# Side chains at a nanobody's interface with KikA

The target is the bacterial protein KikA: MKKLLIPLIAAGSLLYLPASHAEDPCKVIMCMAGKLTGDSGGSECNSAEAAFFNIVKKNKHGFLPNHTKDARKAFLNECPDNGEGGSNQSMISQIISKYGKVRL

The starting nanobody, numbered sequentially rather than by an antibody scheme, is: QVQLQESGGGLVQPGGSLRLSCAASGTTLDDNFWGWYRQAPGKERELVASIFVNGGTYYAESVEGRFTISRDNVKNTLYLQMNSLKPEDTAMYYCRDVETGSWGQGTQVTVSS

Folding the sequences together gives this model.
């Protein structure tokens, strides 16, 4: 099994397959958009909501609402946008306006 | 007023396929974020697939590779192509205009031997 043992080591090549994600910014946008209009999307969206609200900025003196809002907005902006018209920007702005400074 | 009408549900065997349609009026598909959701008995309504204004898509992990969301802006109709159906896909399926929160009436999909 000289050269064919490489298939077991090439299990490492299977490891370079795209990783599963639980914090896809696009998923978070859709789940938070649903929450904004009354239905977040059930258990499929639990981890996405947690990922959003777990972004918290604080210092020695406590919670930093404006830094938290900015960090959450930066995260949502990692979802690709075709650019023109900023279509994701309107939804992102609404999400951030309502939830950007909210601490759970 | 936004009005949404789902169709294309039915009874199908495991491994089968269905295409759901959602005819929209009072809104334009390419201006809004859209989603397909499903609700199985005893469960909350869950996000299944989404299409963004820019045409980008998202799929729940349980359906990725099997379901395809698309839209026809001429017919103002949203689609969900469902392949390789499993018993756990049995649910009432709803389309939604996510920006307004408007829902269709739903169409039943039953996957059973």
């Amino acid at each position: 099994m000289k050269k064919l043992l490489i298939p077991l080591i090439a299990a490492g090549s299977l490891l370079y397959l795209p990783a599963s994600h639980a914090e896809d910014p696009c998923k978070v946008i859709m789940c938070m958009a649903g929450k904004l209009t009354g239905d977040s999307g059930g258990s499929e969206c639990n981890s996405a909501e947690a990922a959003f609200f777990n972004i918290v900025k604080k210092n020695k003196h406590g919670f930093l609402p404006n830094h938290t809002k900015d960090a959450r907005k930066a995260f949502l902006n990692e979802c690709p946008d075709n650019g023109e018209g900023g279509s994701n920007q309107s939804m992102i702005s609404q999400i951030i306006s309502k939830y950007g400074k909210v601490r759970l | 007023q936004v009005q949404l009408q789902e169709s294309g549900g039915g009874l199908v065997q495991p491994g089968g396929s269905l295409r759901l349609s959602c005819a929209a009026s009072g809104t334009t598909l390419d201006d809004n974020f859209w989603g397909w959701y499903r609700q199985a008995p005893g469960k909350e309504r869950e996000l299944v697939a989404s299409i963004f204004v820019n045409g980008g898509t998202y799929y729940a992990e349980s359906v990725e590779g099997r379901f395809t969301i698309s839209r026809d802006n001429v017919k103002n109709t949203l689609y969900l192509q469902m392949n390789s159906l499993k018993p756990e896909d049995t649910a009432m399926y709803y389309c939604r205009d996510v920006e307004t929160g408007s829902w269709g009436q739903g169409t039943q999909v039953t996957v059973s031997s």

Every structure and binding outcome here comes from computer prediction, and none is measured.

## CDR1 and CDR2 beside KikA's Cys26 and Pro80

What happens when the binder's Trp34 goes to Met and Gly56 to Ile? Trp34 only grazes target Met30, and Gly56 has no lasting contact. The modelled interaction gets stronger, so this variant becomes the reference, the design that further swaps build on and are compared with. Met34 still grazes Met30, while Ile56 rests on KikA's Pro80. That added nonpolar contact may explain the gain, though neither swap is tested alone.

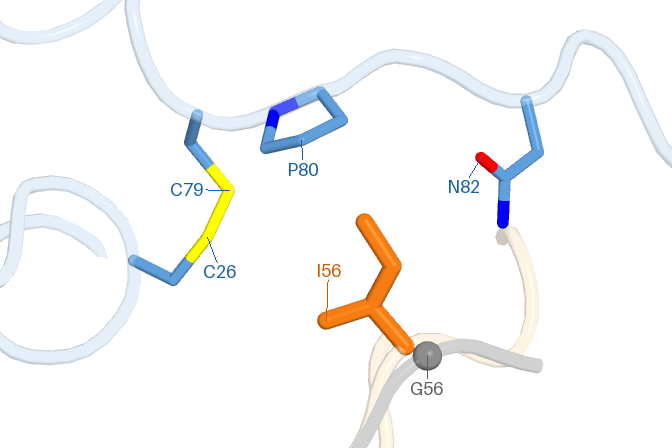
Gly56 to Ile near Cys26, Cys79 and Pro80, with the old side chain gray, the new one orange and target residues blue. Dashes in these pictures mark polar contacts in a single prediction; some don't hold up in repeat predictions, and the text doesn't count them.

What does the binder's Asn54 to Gly do? Asn54 hydrogen-bonds to target Asn88. The modelled interaction weakens, and the reference stands. Gly54 merely brushes KikA's Asn82 and Ser87, so the cost probably lies in the missing amide and its hydrogen bond.

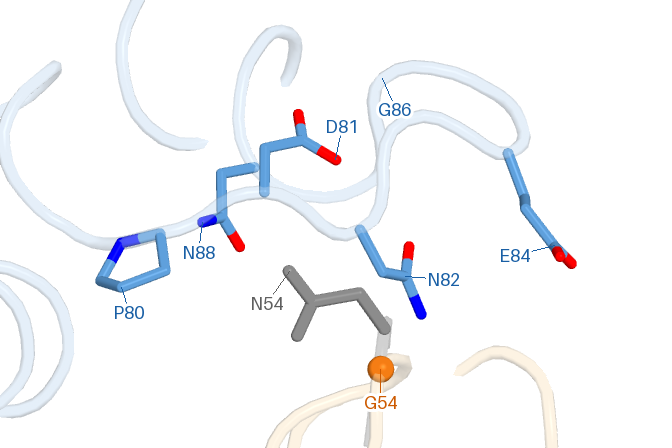
Asn54 to Gly beside target Pro80, Asn82 and Asn88.

How does the binder fare with Phe52 to Tyr and Ile56 to Val? Phe52 lies against target Cys26, Ile29, Met30 and Asn88, and Ile56 against Pro80. The pair gives a weaker modelled interaction and is dropped. Tyr52 adds a hydrogen bond to the Cys26 backbone but leaves Asn88, and the shorter Val56 only skims Cys26 and Pro80. The new bond apparently fails to repay the looser packing.

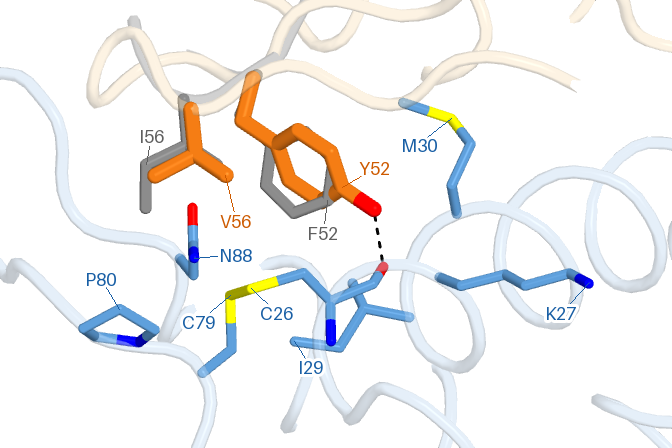
Phe52 to Tyr and Ile56 to Val around target Cys26, Ile29, Met30 and Pro80.

## CDR1 and CDR3 along KikA's Met30 helix

What follows from Phe33 to Tyr with Gly101 to Ser in the binder? Phe33 sits against target Met30 and Met91, while Gly101 just reaches Thr37. The modelled interaction gets much weaker. No reliable placement of the binder emerges, so contacts cannot explain the loss. A hydroxyl may be unwelcome between the methionines, but either swap could be responsible.

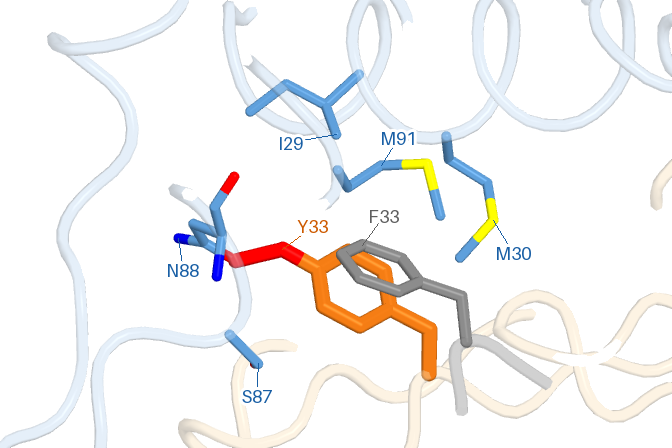
Phe33 to Tyr near target Ile29, Met30 and Met91.

And if the binder takes Val53 to Ser and Val98 to Leu? Val53 touches target Gly86. Val98 nestles against Met30 and Ala33, and its backbone hydrogen-bonds to Thr37. This variant is far weaker in the model. Both new side chains make only glancing contacts, the Thr37 bond disappears, and binder Arg96 stops resting on target Asp39. Leucine may fit poorly against the helix, though serine could contribute too.

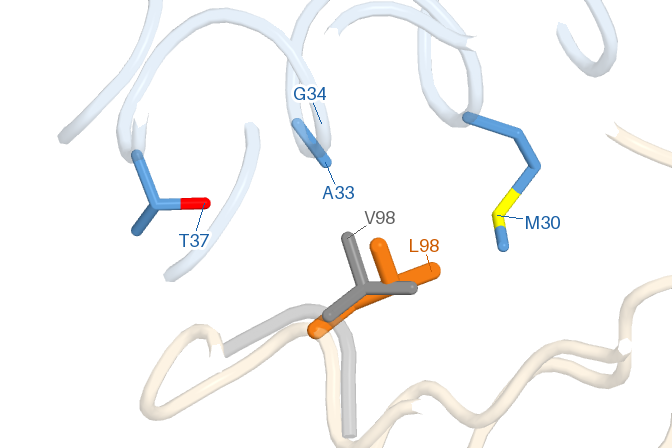
Val98 to Leu against target Met30, Ala33, Gly34 and Thr37.

What about Gly35 to Met together with Gly101 to Pro? The binder's Gly35 has no consistent partner, and its Gly101 lightly touches target Thr37. The modelled interaction weakens sharply. Met35 grazes target Gly34, and Pro101 holds no contact. Binder Arg96 gains a salt bridge to KikA's Asp39, among other new contacts, but binder Tyr37, Leu47 and Ile56 lose target Gly41, Cys45 and Pro80, respectively. Added bulk or a stiffer backbone may shift the whole nanobody.

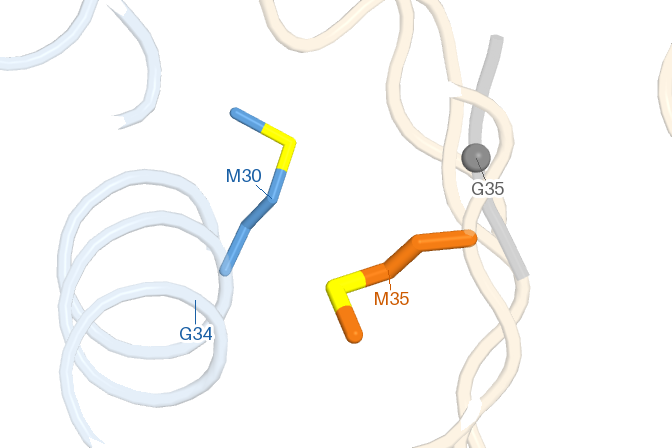
Gly35 to Met near target Met30 and Gly34.

## Around KikA's Asn88 and Met91

How do the binder swaps Phe33 to Val and Asn54 to Lys turn out? Phe33 covers target Met30 and Met91, and Asn54 bonds to Asn88. The modelled interaction is much weaker. Val33 still reaches both methionines, while Lys54 trades the Asn88 bond for packing and a backbone hydrogen bond with target Asp81. Binder Arg96 and Val98 each lose a hydrogen bond to KikA's Thr37, suggesting that the disturbance spreads to CDR3.

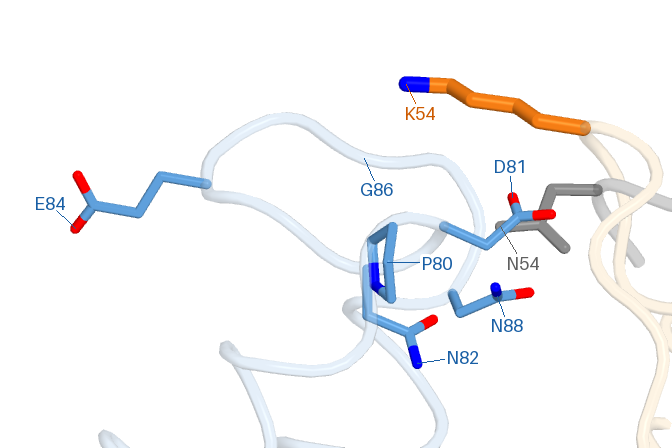
Asn54 to Lys beside target Asp81, Asn82 and Asn88.

What comes of the neighboring binder swaps Val53 to Phe and Asn54 to Thr? The original residues touch target Gly86 and hydrogen-bond to Asn88, respectively. The result is a far weaker modelled interaction. The predicted arrangement is too uncertain to read contacts from. Phenylalanine might crowd the target loop, or threonine might fall short of asparagine's partner.

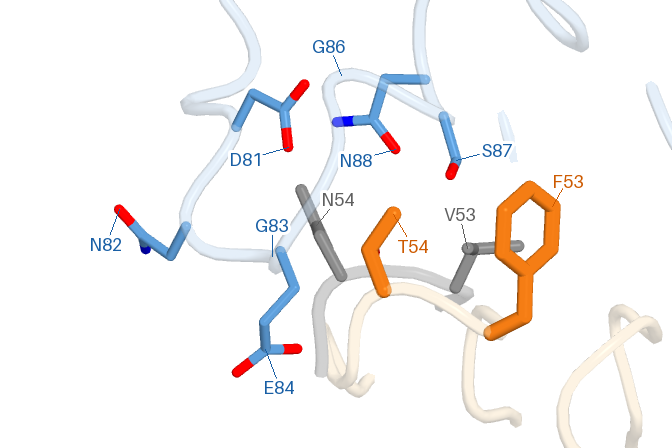
Val53 to Phe and Asn54 to Thr near target Gly86, Ser87 and Asn88.

What does the binder's Phe33 to Trp do alone? Phe33 leans on target Met30 and Met91. The modelled interaction gets much weaker. Trp33 keeps both partners and adds Ile29 and Asn88, but binder Phe52 loses its hold on target Ile29. The larger ring seems to compete with its neighbor, so touching more residues need not mean fitting better.

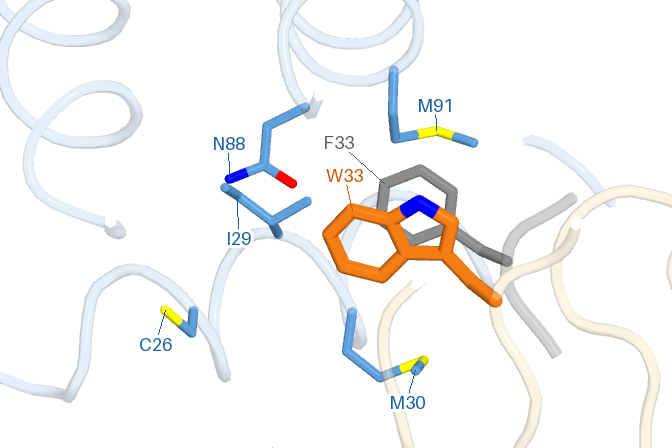
Phe33 to Trp among target Ile29, Met30, Asn88 and Met91.

## CDR2 between KikA's Asp24 and Asp81

What is the effect of Phe52 to His plus Tyr58 to Arg? The binder's Phe52 contacts target Cys26, Ile29, Met30 and Asn88, and its Tyr58 lies along Lys27. The modelled interaction drops steeply, and the reference is unchanged. With no trustworthy pose, any reason is tentative, but polar histidine may be a poor match for this largely nonpolar patch.

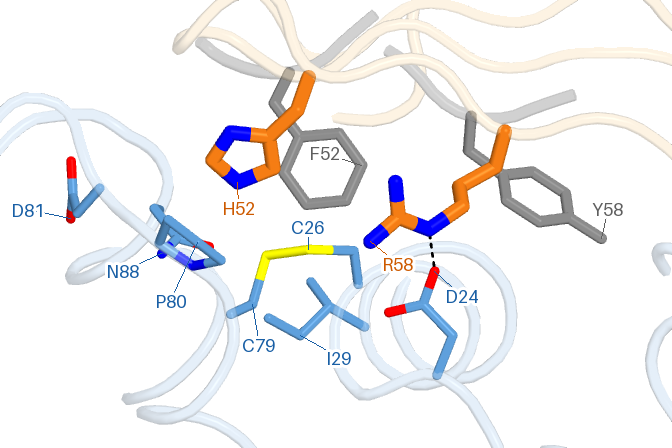
Phe52 to His and Tyr58 to Arg near target Asp24, Cys26 and Ile29.

And the binder's Tyr58 to Arg by itself? Tyr58 rests against target Lys27. The modelled interaction gets stronger, and this variant is the new reference. Arg58 lies against KikA's Asp24 and Cys26 and forms a salt bridge with Asp24, so pairing opposite charges is the likely benefit. This also points to His52 as the trouble in the previous variant.

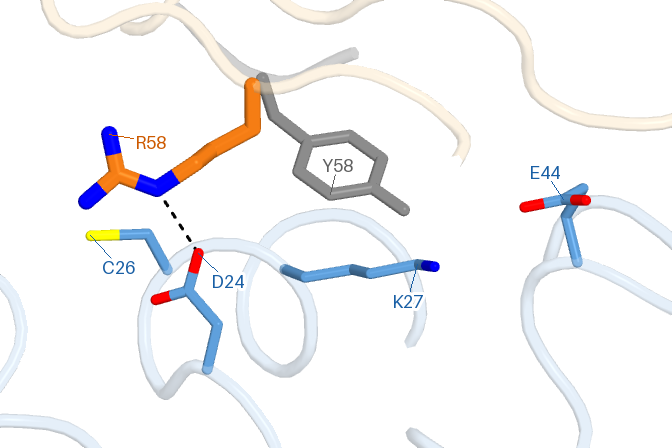
Tyr58 to Arg beside target Asp24, Cys26 and Lys27.

What happens with Arg58 to Lys and Gly101 to Leu? The binder's Arg58 holds the salt bridge to target Asp24 and touches Cys26, while Gly101 skims Thr37. A much weaker modelled interaction results. The binder finds no dependable position, leaving the cause open. Lysine keeps the charge without arginine's broad hydrogen-bonding tip, and leucine adds bulk where there was none.

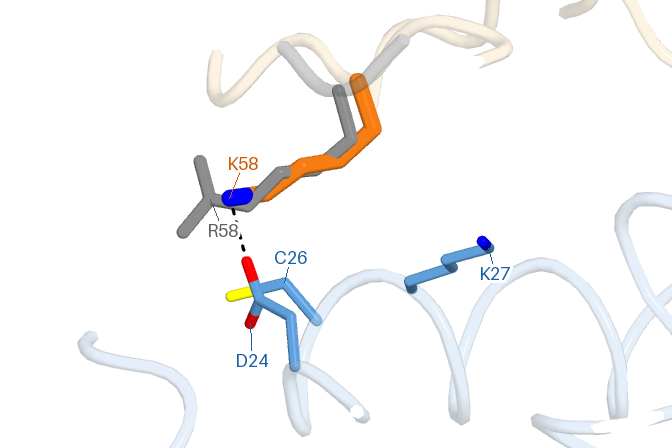
Arg58 to Lys beside target Asp24, Cys26 and Lys27.

How does the binder respond to Asn54 to Leu and Ile56 to Val? In the current reference, Asn54 hydrogen-bonds to target Asn88 and the Pro80 backbone, and Ile56 touches Cys26 and Pro80. The modelled interaction becomes far weaker. Both new residues settle against KikA's Asp81 with backbone hydrogen bonds, but Asn54's bonds and the contact between binder position 56 and Cys26 are gone. CDR2 appears to meet the target loop in a less favorable way.

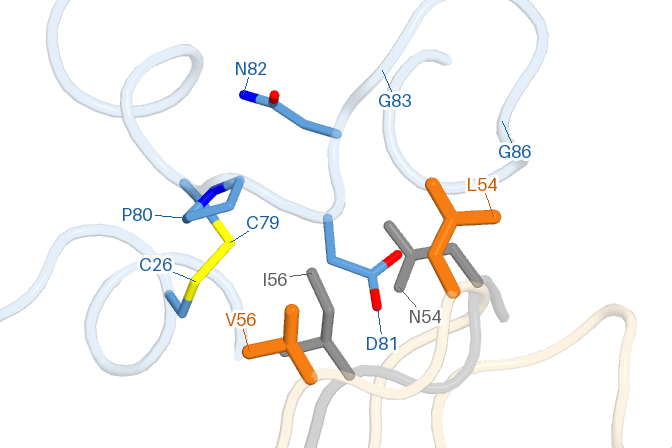
Asn54 to Leu and Ile56 to Val near target Cys26, Pro80 and Asp81.

## CDR3 near KikA's Thr37, and the CDR2 turn

What does the binder's Val98 to Leu do without a second swap? Val98 fits against target Met30 and Ala33 and bonds through its backbone to Thr37. The modelled interaction weakens greatly. Leu98 only brushes KikA's Ala33, Gly34 and Met91, and the Thr37 bond is lost. Binder Arg96 and Glu99 also stop resting on target Asp39 and Met91, respectively. One extra carbon and different branching seem enough to unseat CDR3.

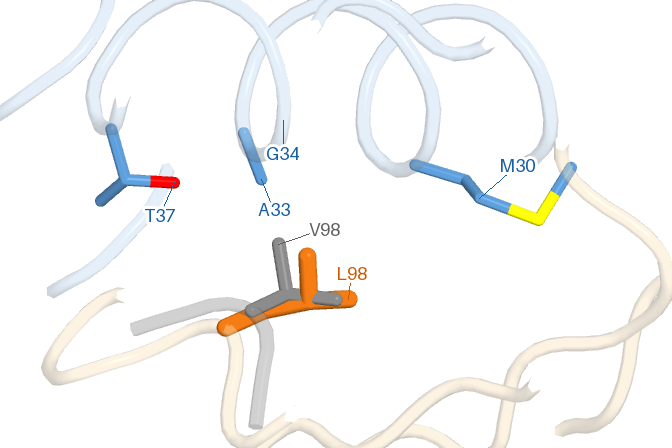
Val98 to Leu facing target Met30, Ala33 and Thr37.

What if the binder's Asn54 goes to Phe and Gly101 to Leu? Asn54 bonds to target Pro80 and Asn88, and Gly101 has a faint contact with Thr37. The variant is much weaker in its modelled interaction. No pose is reliable enough to show why. Phenylalanine cannot make the amide's hydrogen bonds, though Leu101 may share the blame.

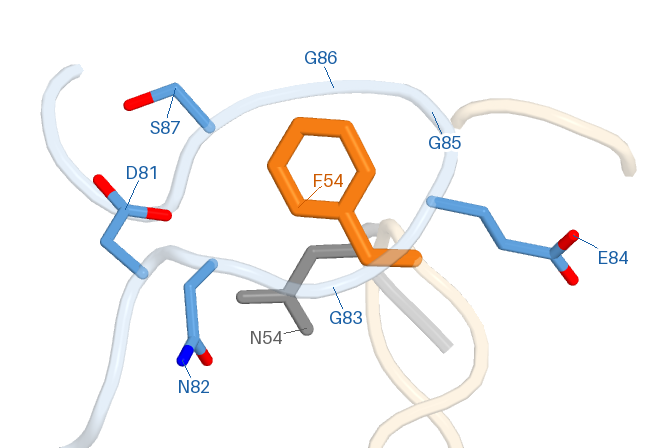
Asn54 to Phe, laid onto the earlier design's pose, beside target Asp81, Asn82 and Gly86.

Where do Leu29 to Ile and Glu99 to Ser leave the binder? Leu29 makes no regular contact with KikA, and Glu99 lies against target Met91. The modelled interaction strengthens, and both swaps enter the reference. Ile29 stays off the target, and Ser99 just grazes Thr37 and Met91. Binder Arg96 gains a hydrogen bond to the target Gly34 backbone, while binder Val53 leaves target Gly86. Removing a charge beside methionine may help CDR3 settle, but the swaps are not separated.

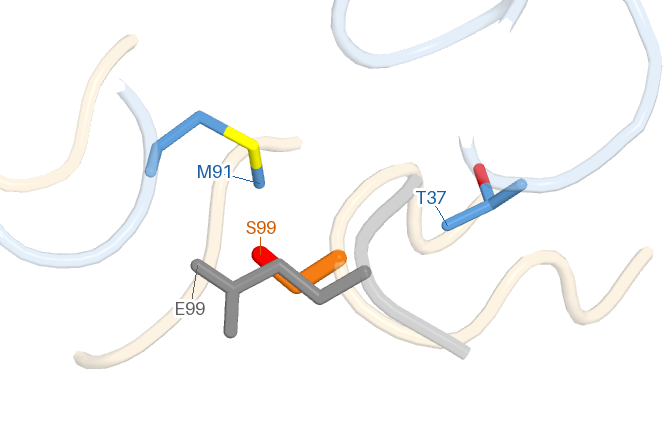
Glu99 to Ser near target Thr37 and Met91.

What do the binder swaps Asp31 to Gly and Val53 to Phe bring? Asp31 has no stable contact, and Val53 now touches target Ser87. The modelled interaction gets far weaker. Gly31 remains out of contact and Phe53 still meets Ser87, but binder Arg96 loses its bond to target Gly34. The local contacts do little to explain so large a loss.

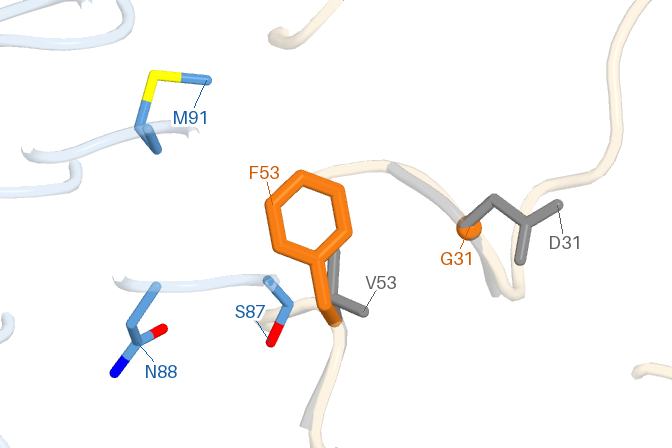
Asp31 to Gly and Val53 to Phe near target Ser87, Asn88 and Met91.

And the binder's Val53 to Phe alone? Val53 rests on target Ser87. The modelled interaction is again much weaker, so this swap suffices for a large loss. Phe53 touches KikA's Gly86 and Ser87, while binder Arg96 loses its bond to target Gly34 and its packing against Asp39. The ring may tilt the binder and loosen CDR3.

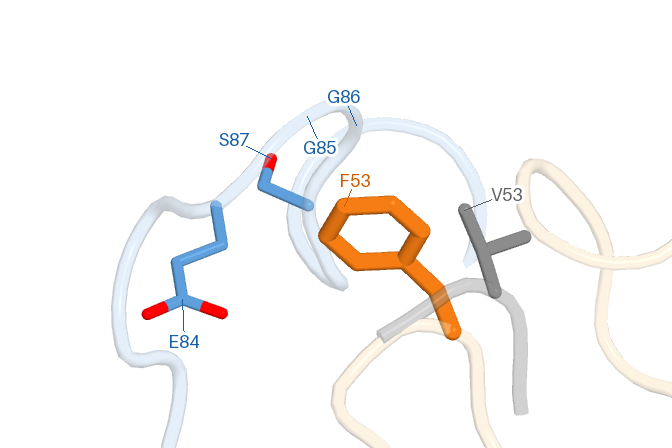
Val53 to Phe beside target Gly85, Gly86 and Ser87.

## The whole interface

The best design carries Leu29 to Ile, Trp34 to Met, Gly56 to Ile, Tyr58 to Arg and Glu99 to Ser. Its modelled interaction is far stronger than the starting design's, and its interface is predicted with confidence.

Its sequence is: QVQLQESGGGLVQPGGSLRLSCAASGTTIDDNFMGWYRQAPGKERELVASIFVNGITRYAESVEGRFTISRDNVKNTLYLQMNSLKPEDTAMYYCRDVSTGSWGQGTQVTVSS

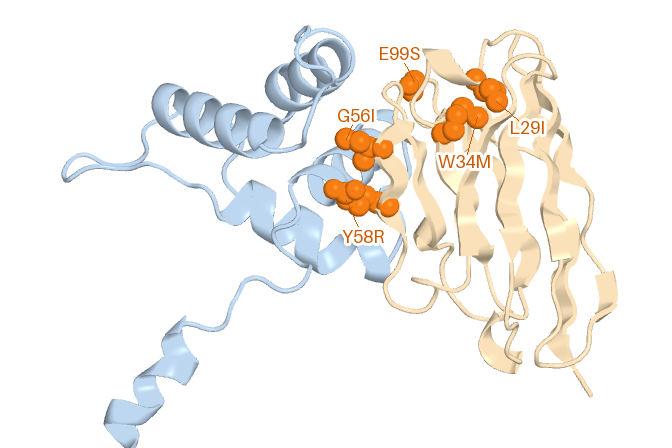
The final complex, with KikA pale blue, the binder pale orange and side chains that differ from the start as orange spheres.

The predictions favor phenylalanines at binder positions 33 and 52 over KikA's nonpolar Ile29 and Met30, with compact valines at 53 and 98. In CDR2 they favor Asn54 hydrogen-bonding to the target's Pro80 backbone, Ile56 against target Cys26 and Pro80, and Arg58 paired with target Asp24. Binder Arg96 hydrogen-bonds to KikA's Gly34, Thr37 and Asp39, while framework residues Tyr37, Glu44, Arg45, Leu47, Ala60 and Trp103 hold the target stretch from Asp39 to Cys45. None of these last binder positions is varied.

The predictions argue against enlarging binder residues 33, 53 or 98, putting a polar ring at 52, or replacing Asn54. Keeping Gly35 and Gly101 also looks prudent, although they are only changed alongside other swaps. Overall they favor matched charge and snug nonpolar contact that leave the existing hydrogen bonds around KikA's Thr37 in place.